The target is a PTS EIIA type-2 domain from Pseudomonadota, part of the bacterial relay that passes phosphate along as sugars are taken up. The binder is a nanobody of 118 residues. Structures and binding effects alike are calculated here; nothing has been measured. Residues are numbered sequentially along each chain as shown, not by an antibody scheme.

Target sequence: MNGLCSLLKPDNVLLGISPSSKKRIFEQASQTLSLIYGLDRKEIFDGLFARERLGSTYLDHGIALPHCRLPNIKEPCCLFVKLHGELESDRPGEPAVSAFFFLIAPEEAASEHLALLASAAEVFSDDTLREKLLAASSADTFCGTLRSWCSVQPSDKA

The site on the target joins three kinds of surface. Greasy helix residues (L54, L114, L117, A118, A121) lie beside the strand residues H67 and R69, and a loop runs from G55 to H61. A second loop, P92 to P95, adds the acidic E94.

Starting binder: QVQLVESGGGLVQPGGSLRLSCVDSRSGLIIIRANWYRQAPGKERELVAALYYSGSPNYADSVKGRFTISRDNAKNTVYLQMRDLKPEDTAVYYCNLSFLFAEEPDPWGQGTQVTVSS

Modelled complex:
């Protein structure tokens, strides 16, 4: 089973978010993750921003995968955010971003969490699936689309 | 400390071809983006080509149609095929890779010199 499909639930999907600034979007994502998972908002924000300063998490097709590790969590936490529009990159030559997949991972079991982020990259690199997910008008439709895709995939579900 | 090695540079006449290679010997890392940059004397480093995770390429206008970026996942190698080389392509070419869960700034190689002499 692709761990991403079980991790993303409607509460973990925000659609129609204003493309204000990277900082504002990361603040909103941190606040939402804090509410969902009971985590410290400042630790999430500081972790995400510290990782972003090391290098781009831009994947392709207007999607970025901001992520970080935190020492005080036992399970991975995620949030998908689709913008109403695009956010211009602050990095030369990098395309604008229209959606983010946030992953907050425990420091332990690093290879398992790397595989989870790689699974997210694969989902958003599949042209047909990505187009359906980005066209979803509700979080329930988004999650239903993703789960349907996972249930018919013959891939290694480790 | 840095595990990137660029190769394939050299002296070539205008109109010639070269193929640059970039090898990262580390395993278990996931590359999001592979980049080739160049820096001519007295100029700032500029992006020449990028290969995104999905395999989409992006090129600087000055090299479109002449350069091709590619990756061989089996060899963990990124290539820059350069054709129809011009004197203005003379520069040191650098490979740069971006990784998931990076804990250090994205690594740079030492570069490979390309000289196109008339």
């Amino acid at each position: 089973m692709n761990g991403l499909c079980s991790l993303l639930k409607p509460d973990n999907v925000l659609l129609g978010i204003s493309p204000s600034s990277k900082k504002r979007i990361f603040e909103q994502a941190s606040q939402t993750l804090s509410l969902i998972y009971g985590l410290d908002r400042k630790e999430i924000f500081d972790g995400l921003f510290a990782r972003e300063r090391l290098g781009s998490t831009y994947l392709d097709h207007g999607i970025a995968l901001p992520h970080c590790r935190l020492p005080n969590i036992k399970e991975p936490c995620c949030l998908f955010v689709k913008l109403h529009g695009e956010l211009e990159s602050d990095r030369p030559g990098e395309p604008a971003v229209s959606a983010f997949f946030f992953l907050i991972a425990p420091e332990e079991a690093a290879s398992e969490h790397l595989a989870l982020l790689a699974s997210a990259a694969e989902v958003f690199s599949d042209d047909t699936l990505r187009e359906k997910l980005l066209a979803a008008s509700s979080a329930d439709t988004f999650c239903g689309t993703l789960r349907s895709w996972c249930s018919v995939q013959p891939s290694d579900k480790a | 400390q840095v595990q990137l090695v660029e190769s394939g540079g050299g002296l070539v006449q205008p109109g010639g071809s070269l193929r640059l290679s970039c090898v990262d010997s580390r395993s278990g890392l996931i590359i999001i983006r592979a980049n080739w940059y160049r820096q001519a004397p007295g100029k700032e480093r500029e992006l020449v080509a990028a290969l995104y995770y999905s395999g989409s390429p992006n090129y600087a206008d000055s090299v479109k149609g002449r350069f091709t970026i590619s990756r061989d996942n089996a060899k963990n190698t990124v290539y820059l095929q350069m054709r129809d080389l011009k004197p203005e392509d003379t520069a040191v070419y650098y490979c740069n890779l971006s990784f998931l869960f990076a804990e250090e700034p994205d690594p740079w190689g030492q570069g490979t010199q390309v000289t196109v002499s008339s």

In the starting model, the binder's I30 and I32 pack on the target's L114, A118, T57 and L59. Its R33 forms a salt bridge with E94, and E103 forms one with R69. Y52 and Y53 cover the Y58 to D60 loop, S54 and S56 hydrogen-bond to D60, and F101 sits among H67, R69, H113, L114 and L117.

Trial 1 makes four replacements in the binder: Y to K at position 52, S to N at 56, F to W at 101 and D to K at 106. Set against the best design so far, the variant's predicted binding is far inferior, and the best design stays as it was. Before the change, Y52 packs on the target's Y58, D60 and P95, S56 hydrogen-bonds to D60, and F101 fills its greasy surroundings. The model of the variant doesn't settle on a binding pose, so no new contacts can be read. One plausible factor is the loss of an aromatic ring at 52, but the four changes can't be separated.

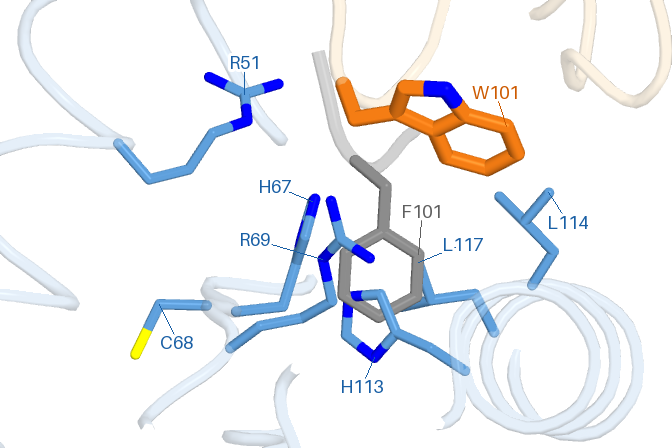
Binder F101W with target residues H67, R69, H113, L114 and L117; the old side chain is gray, the new one orange and the target blue. Only one of the repeated predictions is pictured each time, with dashes for its possible hydrogen bonds; only those that persist from model to model count as bonds in the text.

Trial 2 replaces L with V at position 100 and D with V at 106. Applied to the best design so far, the pair strongly disfavors binding in the prediction, and neither is kept. L100 starts out packed on the target's L117, while D106 only grazes L54, G55 and S56. Again the modelled complex has no dependable pose. Valine is shorter than leucine, so it may reach L117 less well, though the loss of charge at 106 could matter just as much.

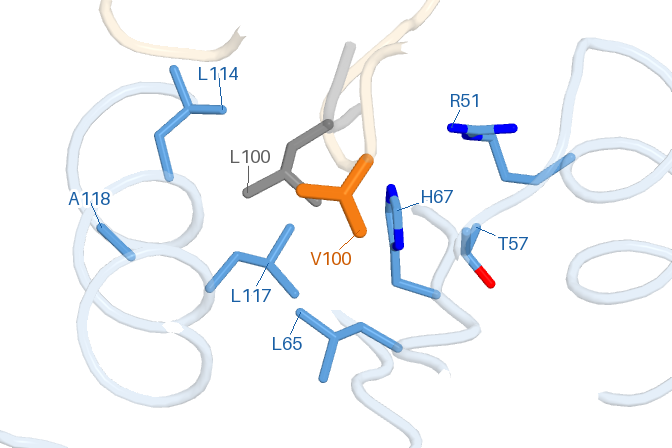
Binder L100V near target residues L65, H67, L114 and L117.

Trial 3 replaces G with L at position 28 and I with E at 32. With both in the sequence, predicted affinity is lower, and the best design so far is unchanged. G28 has only a slight brush with the target's L114, but I32 packs on T57 and L59. The variant's pose is too uncertain to show what E32 does. A likely reason is that a charged side chain suits that packing poorly, with the caveat that L28 arrives at the same time.

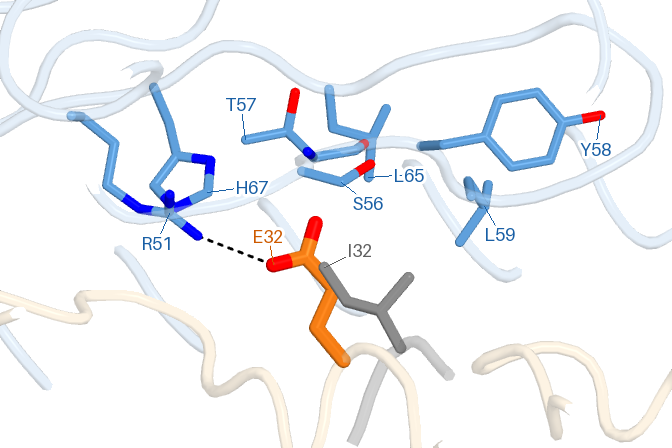
Binder I32E beside target residues T57, Y58 and L59.

Trial 4 is a single replacement, A to S at position 102. Contact with the target is predicted to persist essentially unchanged, and the replacement isn't carried forward. A102 lies in CDR3, lightly touching the target's R51 and L54. With serine there, the backbone at 102 hydrogen-bonds to R51. That bond doesn't involve the new hydroxyl, which gains no listed contact of its own, and this may be why so little changes.

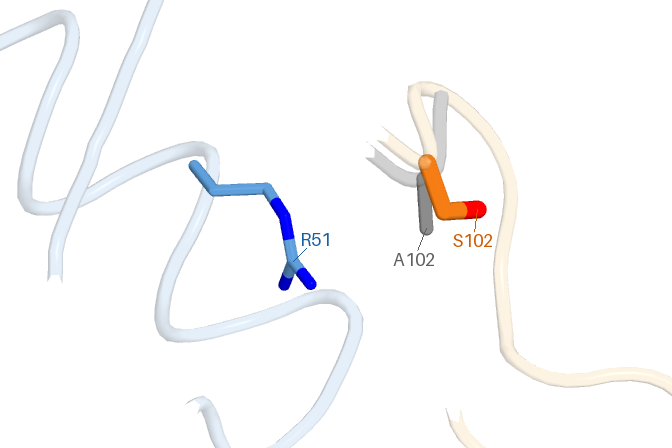
Binder A102S next to target residue R51.

Trial 5 combines I to F at position 30, Y to K at 52, Y to M at 53 and F to V at 101. Together they make predicted binding much weaker, and the best design so far stands. These four residues carry much of the greasy contact: I30 on the target's L114 and A118, Y52 on Y58, D60 and P95, Y53 on L59 and A121, and F101 on the helix and strand residues around H67. No trustworthy pose emerges. Three aromatic rings disappear at once, which probably costs packing, but no single position can be blamed.

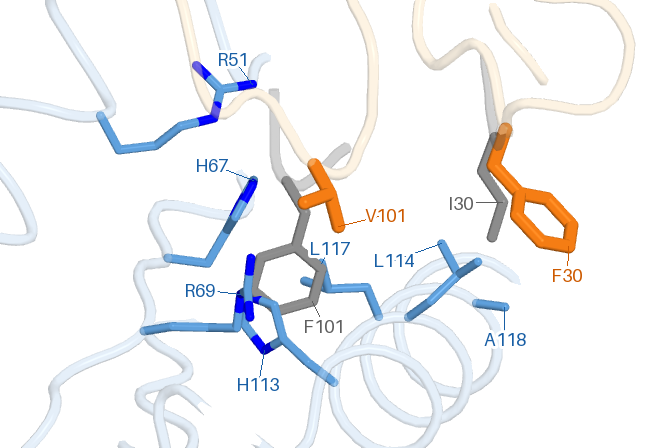
Binder I30F and F101V with target residues H67, H113, L114, L117 and A118.

Trial 6 replaces Y with S at position 52 and D with T at 106. Against the best design so far, the variant's predicted binding is indistinguishable, and it isn't adopted. The packing of Y52 on the target's Y58, D60 and P95 gives way to a hydrogen bond from S52 to D60, and T106 holds no steady contact. Elsewhere, S56 loses its bond to D60 and F101 its contacts with H67, while L100 gains packing on L65 and a backbone bond to R51. The gains and losses may roughly cancel.

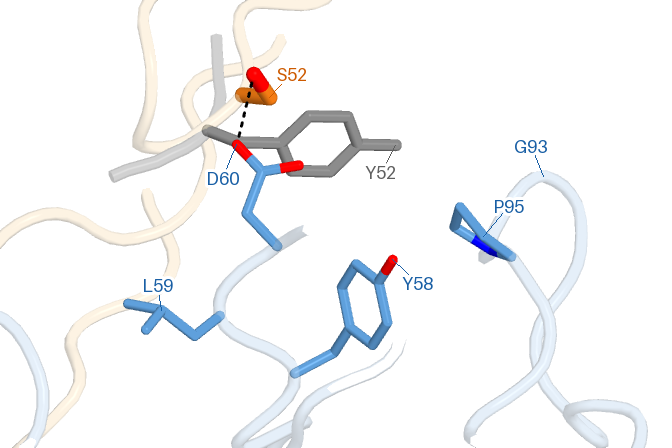
Binder Y52S facing target residues Y58, D60 and P95.

Trial 7 replaces S with T at position 56 and F with L at 99. Applied to the best design so far, the pair is predicted to favor binding, and both replacements are carried forward. T56 keeps the hydrogen bond to the target's D60, as threonine retains a hydroxyl, and L99 keeps its backbone bond to R51. The backbone of Y53 now pairs with that of L59, and L100 gains a backbone bond to R51. F101 gives up its contacts with H67. The new backbone bonds may account for the gain, but which replacement brings them is unknown.

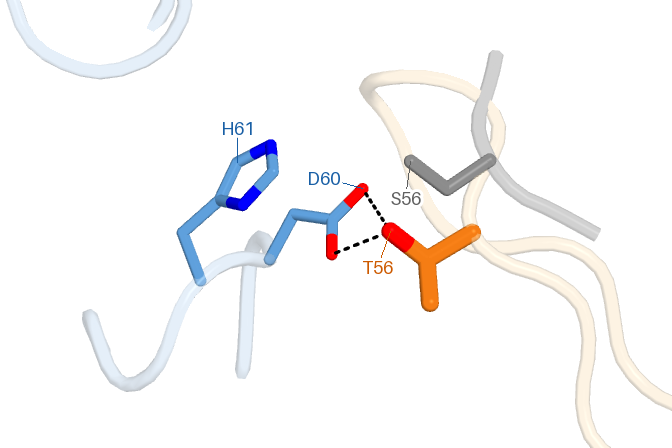
Binder S56T with target residues D60 and H61.

Trial 8 changes one residue, Y to F at position 52. Once it is in the sequence, predicted affinity is much higher, and F52 joins the best design so far. The ring still packs on the target's Y58, D60 and P95. Around it, the side chain of R33 now hydrogen-bonds to the backbone of P92, the framework residue L47 packs on P92, and N58 packs on G93. The tyrosine hydroxyl had no listed hydrogen bond to the target, so losing it probably costs little and leaves a less polar face for this packing.

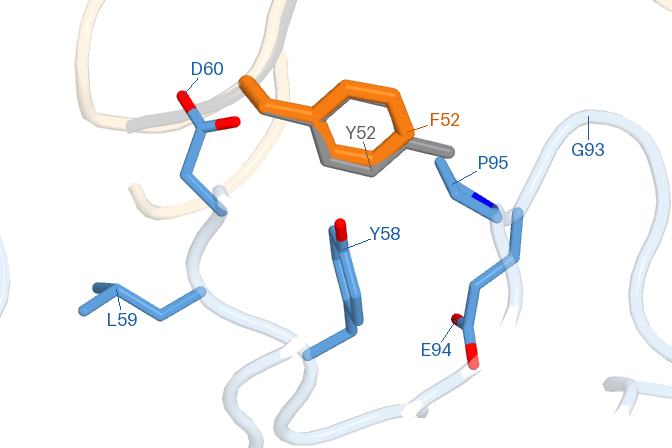
Binder Y52F among target residues Y58, D60, G93 and P95.

Trial 9 replaces I with E at position 32 and F with L at 52. With both applied, contact with the target is predicted to weaken greatly, and neither is kept. I32 packs on the target's T57 at this stage, and F52 on Y58, D60 and P95. The variant yields no pose firm enough to interpret. Leucine is greasy but has no aromatic ring, and glutamate brings charge to a packing position; either could contribute, and the trial doesn't say which dominates.

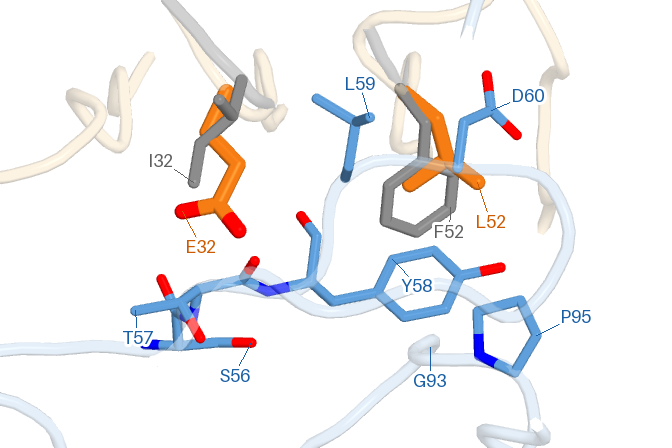
Binder I32E and F52L, laid onto the earlier design's pose, with target residues T57, Y58, D60 and P95.

Trial 10 makes four replacements: R to L at position 33, Y to F at 53, N to D at 58 and A to V at 102. They make predicted binding much weaker, and the best design so far is retained. R33 and N58 had side-chain hydrogen bonds to the backbones of the target's P92 and G93, while Y53 packed on L59, A121 and S125. The model of the variant is not reliable enough to trace these contacts. Leucine at 33 can't hydrogen-bond through its side chain, which is one probable loss among four changes.

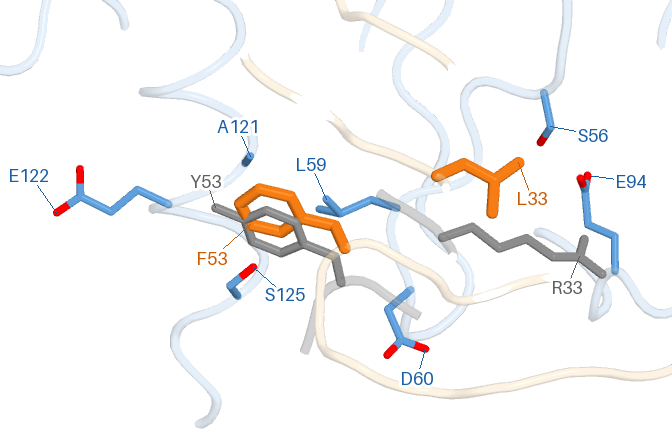
Binder R33L and Y53F with target residues L59, E94, A121 and S125.

Trial 11 is a single replacement, Y to R at position 53. Set against the best design so far, it is predicted to be far inferior, and Y53 stays. The tyrosine packs on the target's L59, A121 and S125, and its backbone pairs with that of L59. R53 merely skims L59, D60 and S125, and the backbone pairing is gone. T56 also loses its bond to D60. New contacts from I32 to L59 and from L100 to the target's T57 don't make up for this. The likely reason is that a flexible, charged side chain replaces an aromatic ring on a partly greasy surface.

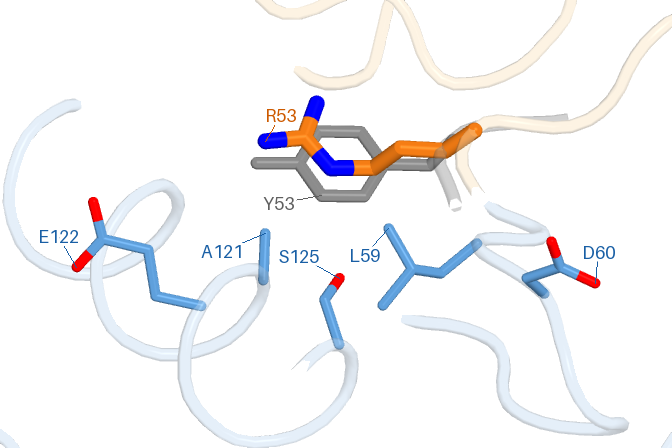
Binder Y53R with target residues L59, D60, A121 and S125.

Trial 12 replaces N with Y at position 58 and F with G at 101. Applied to the best design so far, the pair is predicted to favor binding, and both are carried forward. Y58 still packs on the target's G93, though the hydrogen bond N58 made to that residue's backbone is lost. F101 had packed on H113 and L114; G101 has no side chain to do so, but its backbone hydrogen-bonds to H67. A102 gains a backbone bond to R51 as L100 loses its own. The larger aromatic surface at 58 may help, though the effects of the two positions remain entangled.

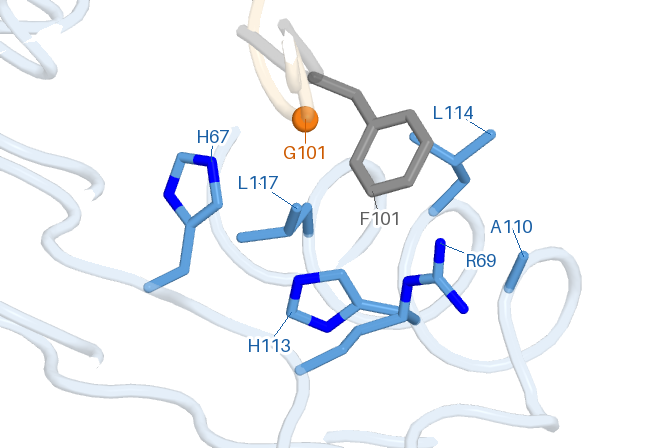
Binder F101G near target residues H67, H113, L114 and L117.

Trial 13 replaces S with G at position 54 and E with D at 103. With both in the sequence, predicted affinity is unchanged, and the best design so far stays as it was. G54 keeps the backbone hydrogen bond to the target's D60 but loses the serine's packing there. D103 keeps the salt bridge with R69, as aspartate carries the same negative charge as glutamate. The main polar links survive, which fits the flat result.

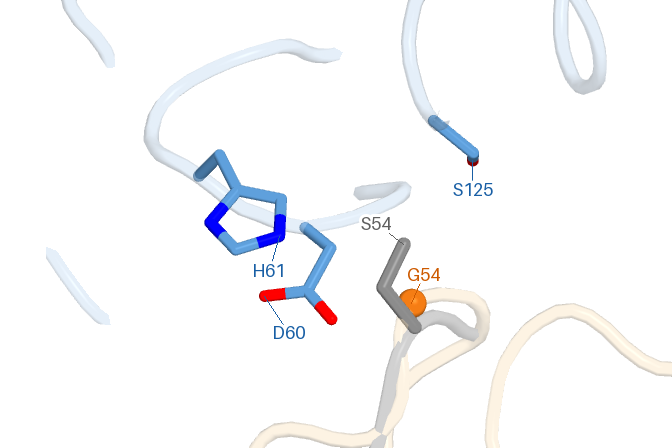
Binder S54G with target residues D60, H61 and S125.

Trial 14 combines R to T at position 33, Y to Q at 58, L to V at 100 and E to I at 104. Contact with the target is predicted to weaken greatly, and none of the four is kept. This time the contacts can be followed. R33 had a salt bridge with the target's E94 and a hydrogen bond to the backbone of P92; T33 bonds instead to the backbone of the target's Y58. Q58 hardly meets G93, V100 keeps L117 but loses L65, and position 104 stays on the fringe of L54. Losing the positive charge opposite E94 is a probable cost, alongside the thinner packing.

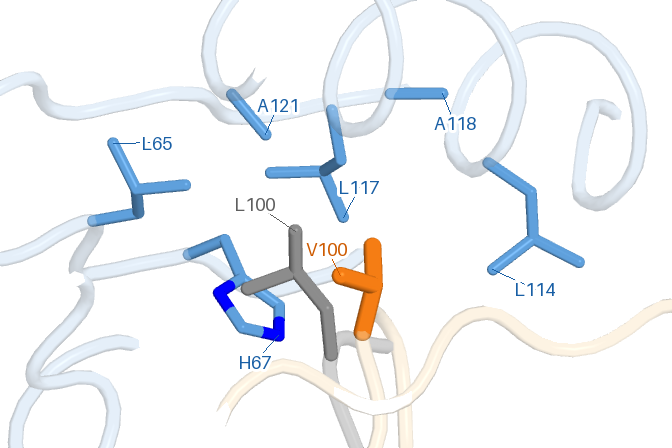
Binder L100V with target residues L65, H67, L114 and L117.

Trial 15 combines P to T at position 57, S to G at 98, A to T at 102 and E to D at 103. Together they make predicted binding stronger, and all four enter the best design so far. Positions 57 and 98 of the binder have no steady contact with the target before or after. T102 keeps the backbone bond to R51, and D103 keeps the salt bridge with R69. The gains lie nearby: L100 packs on the target's T57, and the backbone of D106 pairs with that of L54. These may explain the improvement, but the contacts don't show which replacement produces them.

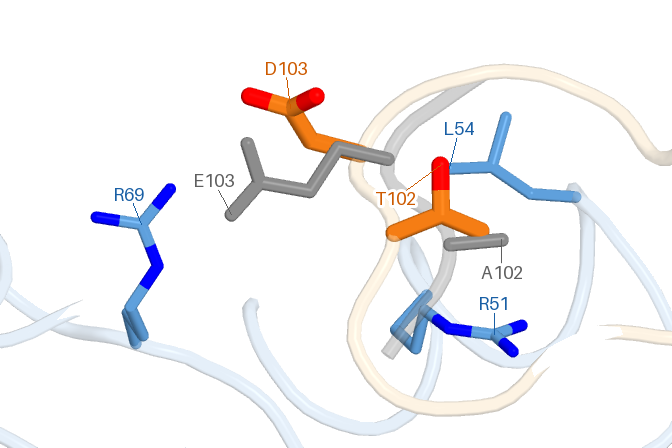
Binder A102T and E103D with target residues R51, L54 and R69.

Trial 16 replaces P with F at position 105 and D with W at 106. Set against the best design so far, the variant's predicted binding is far inferior, and both replacements are dropped. F105 still packs on the target's L54, as P105 did. W106, however, has no steady contact, and the backbone pairing between D106 and L54 is lost. Two bulky rings side by side may be hard to fit here, though the pair can't be split.

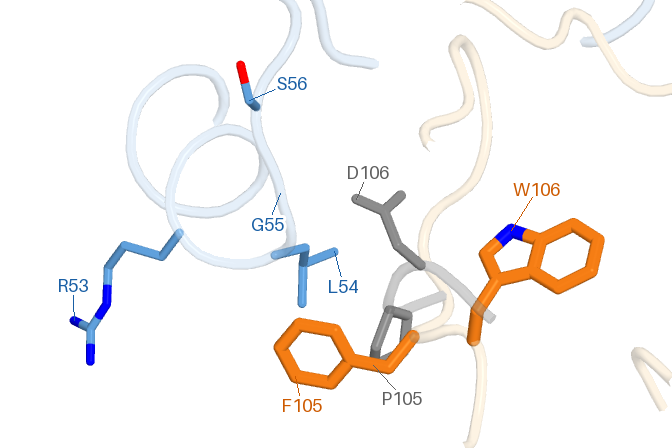
Binder P105F and D106W with target residues L54, G55 and S56.

Trial 17 replaces L with F at position 29 and A with G at 34. Applied to the best design so far, the pair is predicted to be binding-neutral, and it isn't adopted. Neither original residue has a steady contact with the target. F29 makes only a faint touch on L114, and G34 makes none, so a small effect is unsurprising.

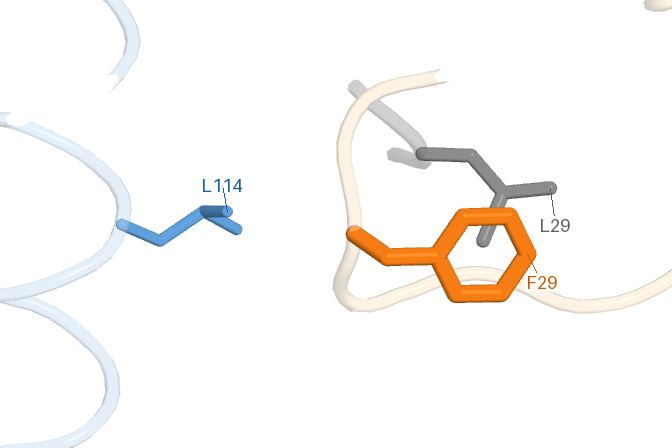
Binder L29F near target residue L114.

Trial 18 tests S to G at position 54 alone. Once it is in the sequence, predicted affinity is about the same, and S54 stays. The backbone hydrogen bond to the target's D60 persists, while the side chain's packing on D60 goes. Since the bond comes from the backbone, it doesn't need the serine side chain, which probably explains the small effect.

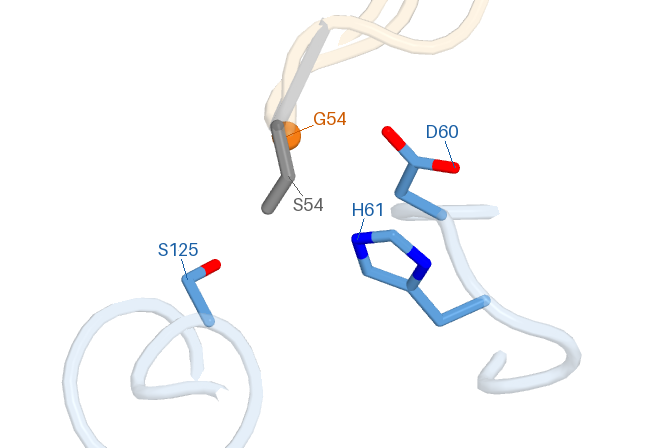
Binder S54G with target residues D60, H61 and S125.

The overall best is therefore the design reached in trial 15, predicted to bind far better than the starting one. It carries F52, T56, T57, Y58, G98, L99, G101, T102 and D103.

Final binder: QVQLVESGGGLVQPGGSLRLSCVDSRSGLIIIRANWYRQAPGKERELVAALFYSGTTYYADSVKGRFTISRDNAKNTVYLQMRDLKPEDTAVYYCNLGLLGTDEPDPWGQGTQVTVSS

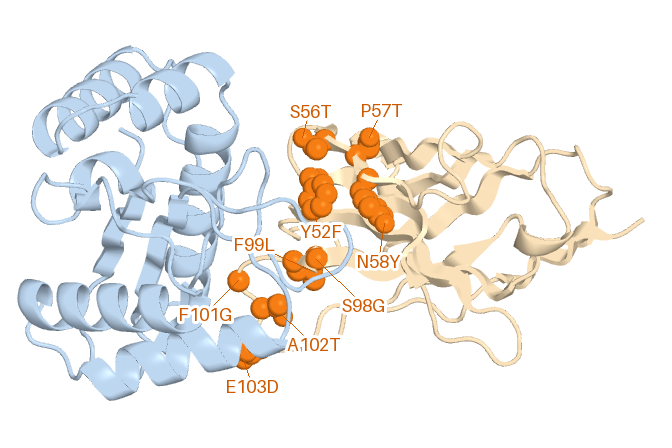
The whole final complex, with the target pale blue, the binder pale orange and the side chains that differ from the start as orange spheres.

What the predictions favor on this target is an aromatic and greasy face, pinned by a few polar links. The clearest evidence comes from single replacements. Position 52 wants phenylalanine against the target's Y58, D60 and P95, and position 53 wants tyrosine, not arginine, against L59, A121 and S125. Position 54 tolerates glycine, since its backbone bond to D60 remains.

Other lessons are less certain because replacements came together. Isoleucine at 32 and leucine at 100 look worth keeping: glutamate at 32 and valine at 100 each appear only in losing combinations. Arginine at 33 suits E94 and the backbone of P92. Threonine at 56 holds D60, and tyrosine at 58 covers G93. Glycine at 101 is accepted alongside Y58, its backbone reaching H67. An acid at 103 pairs with R69, and aspartate serves as well as glutamate in the contacts.

The things to avoid are charge on the greasy contacts at 32 and 53, lysine at 52, and bulky rings together at 105 and 106, where P105 packs on L54 and the backbone of D106 pairs with it. Of these, only the warning about arginine at 53 rests on a replacement tested alone.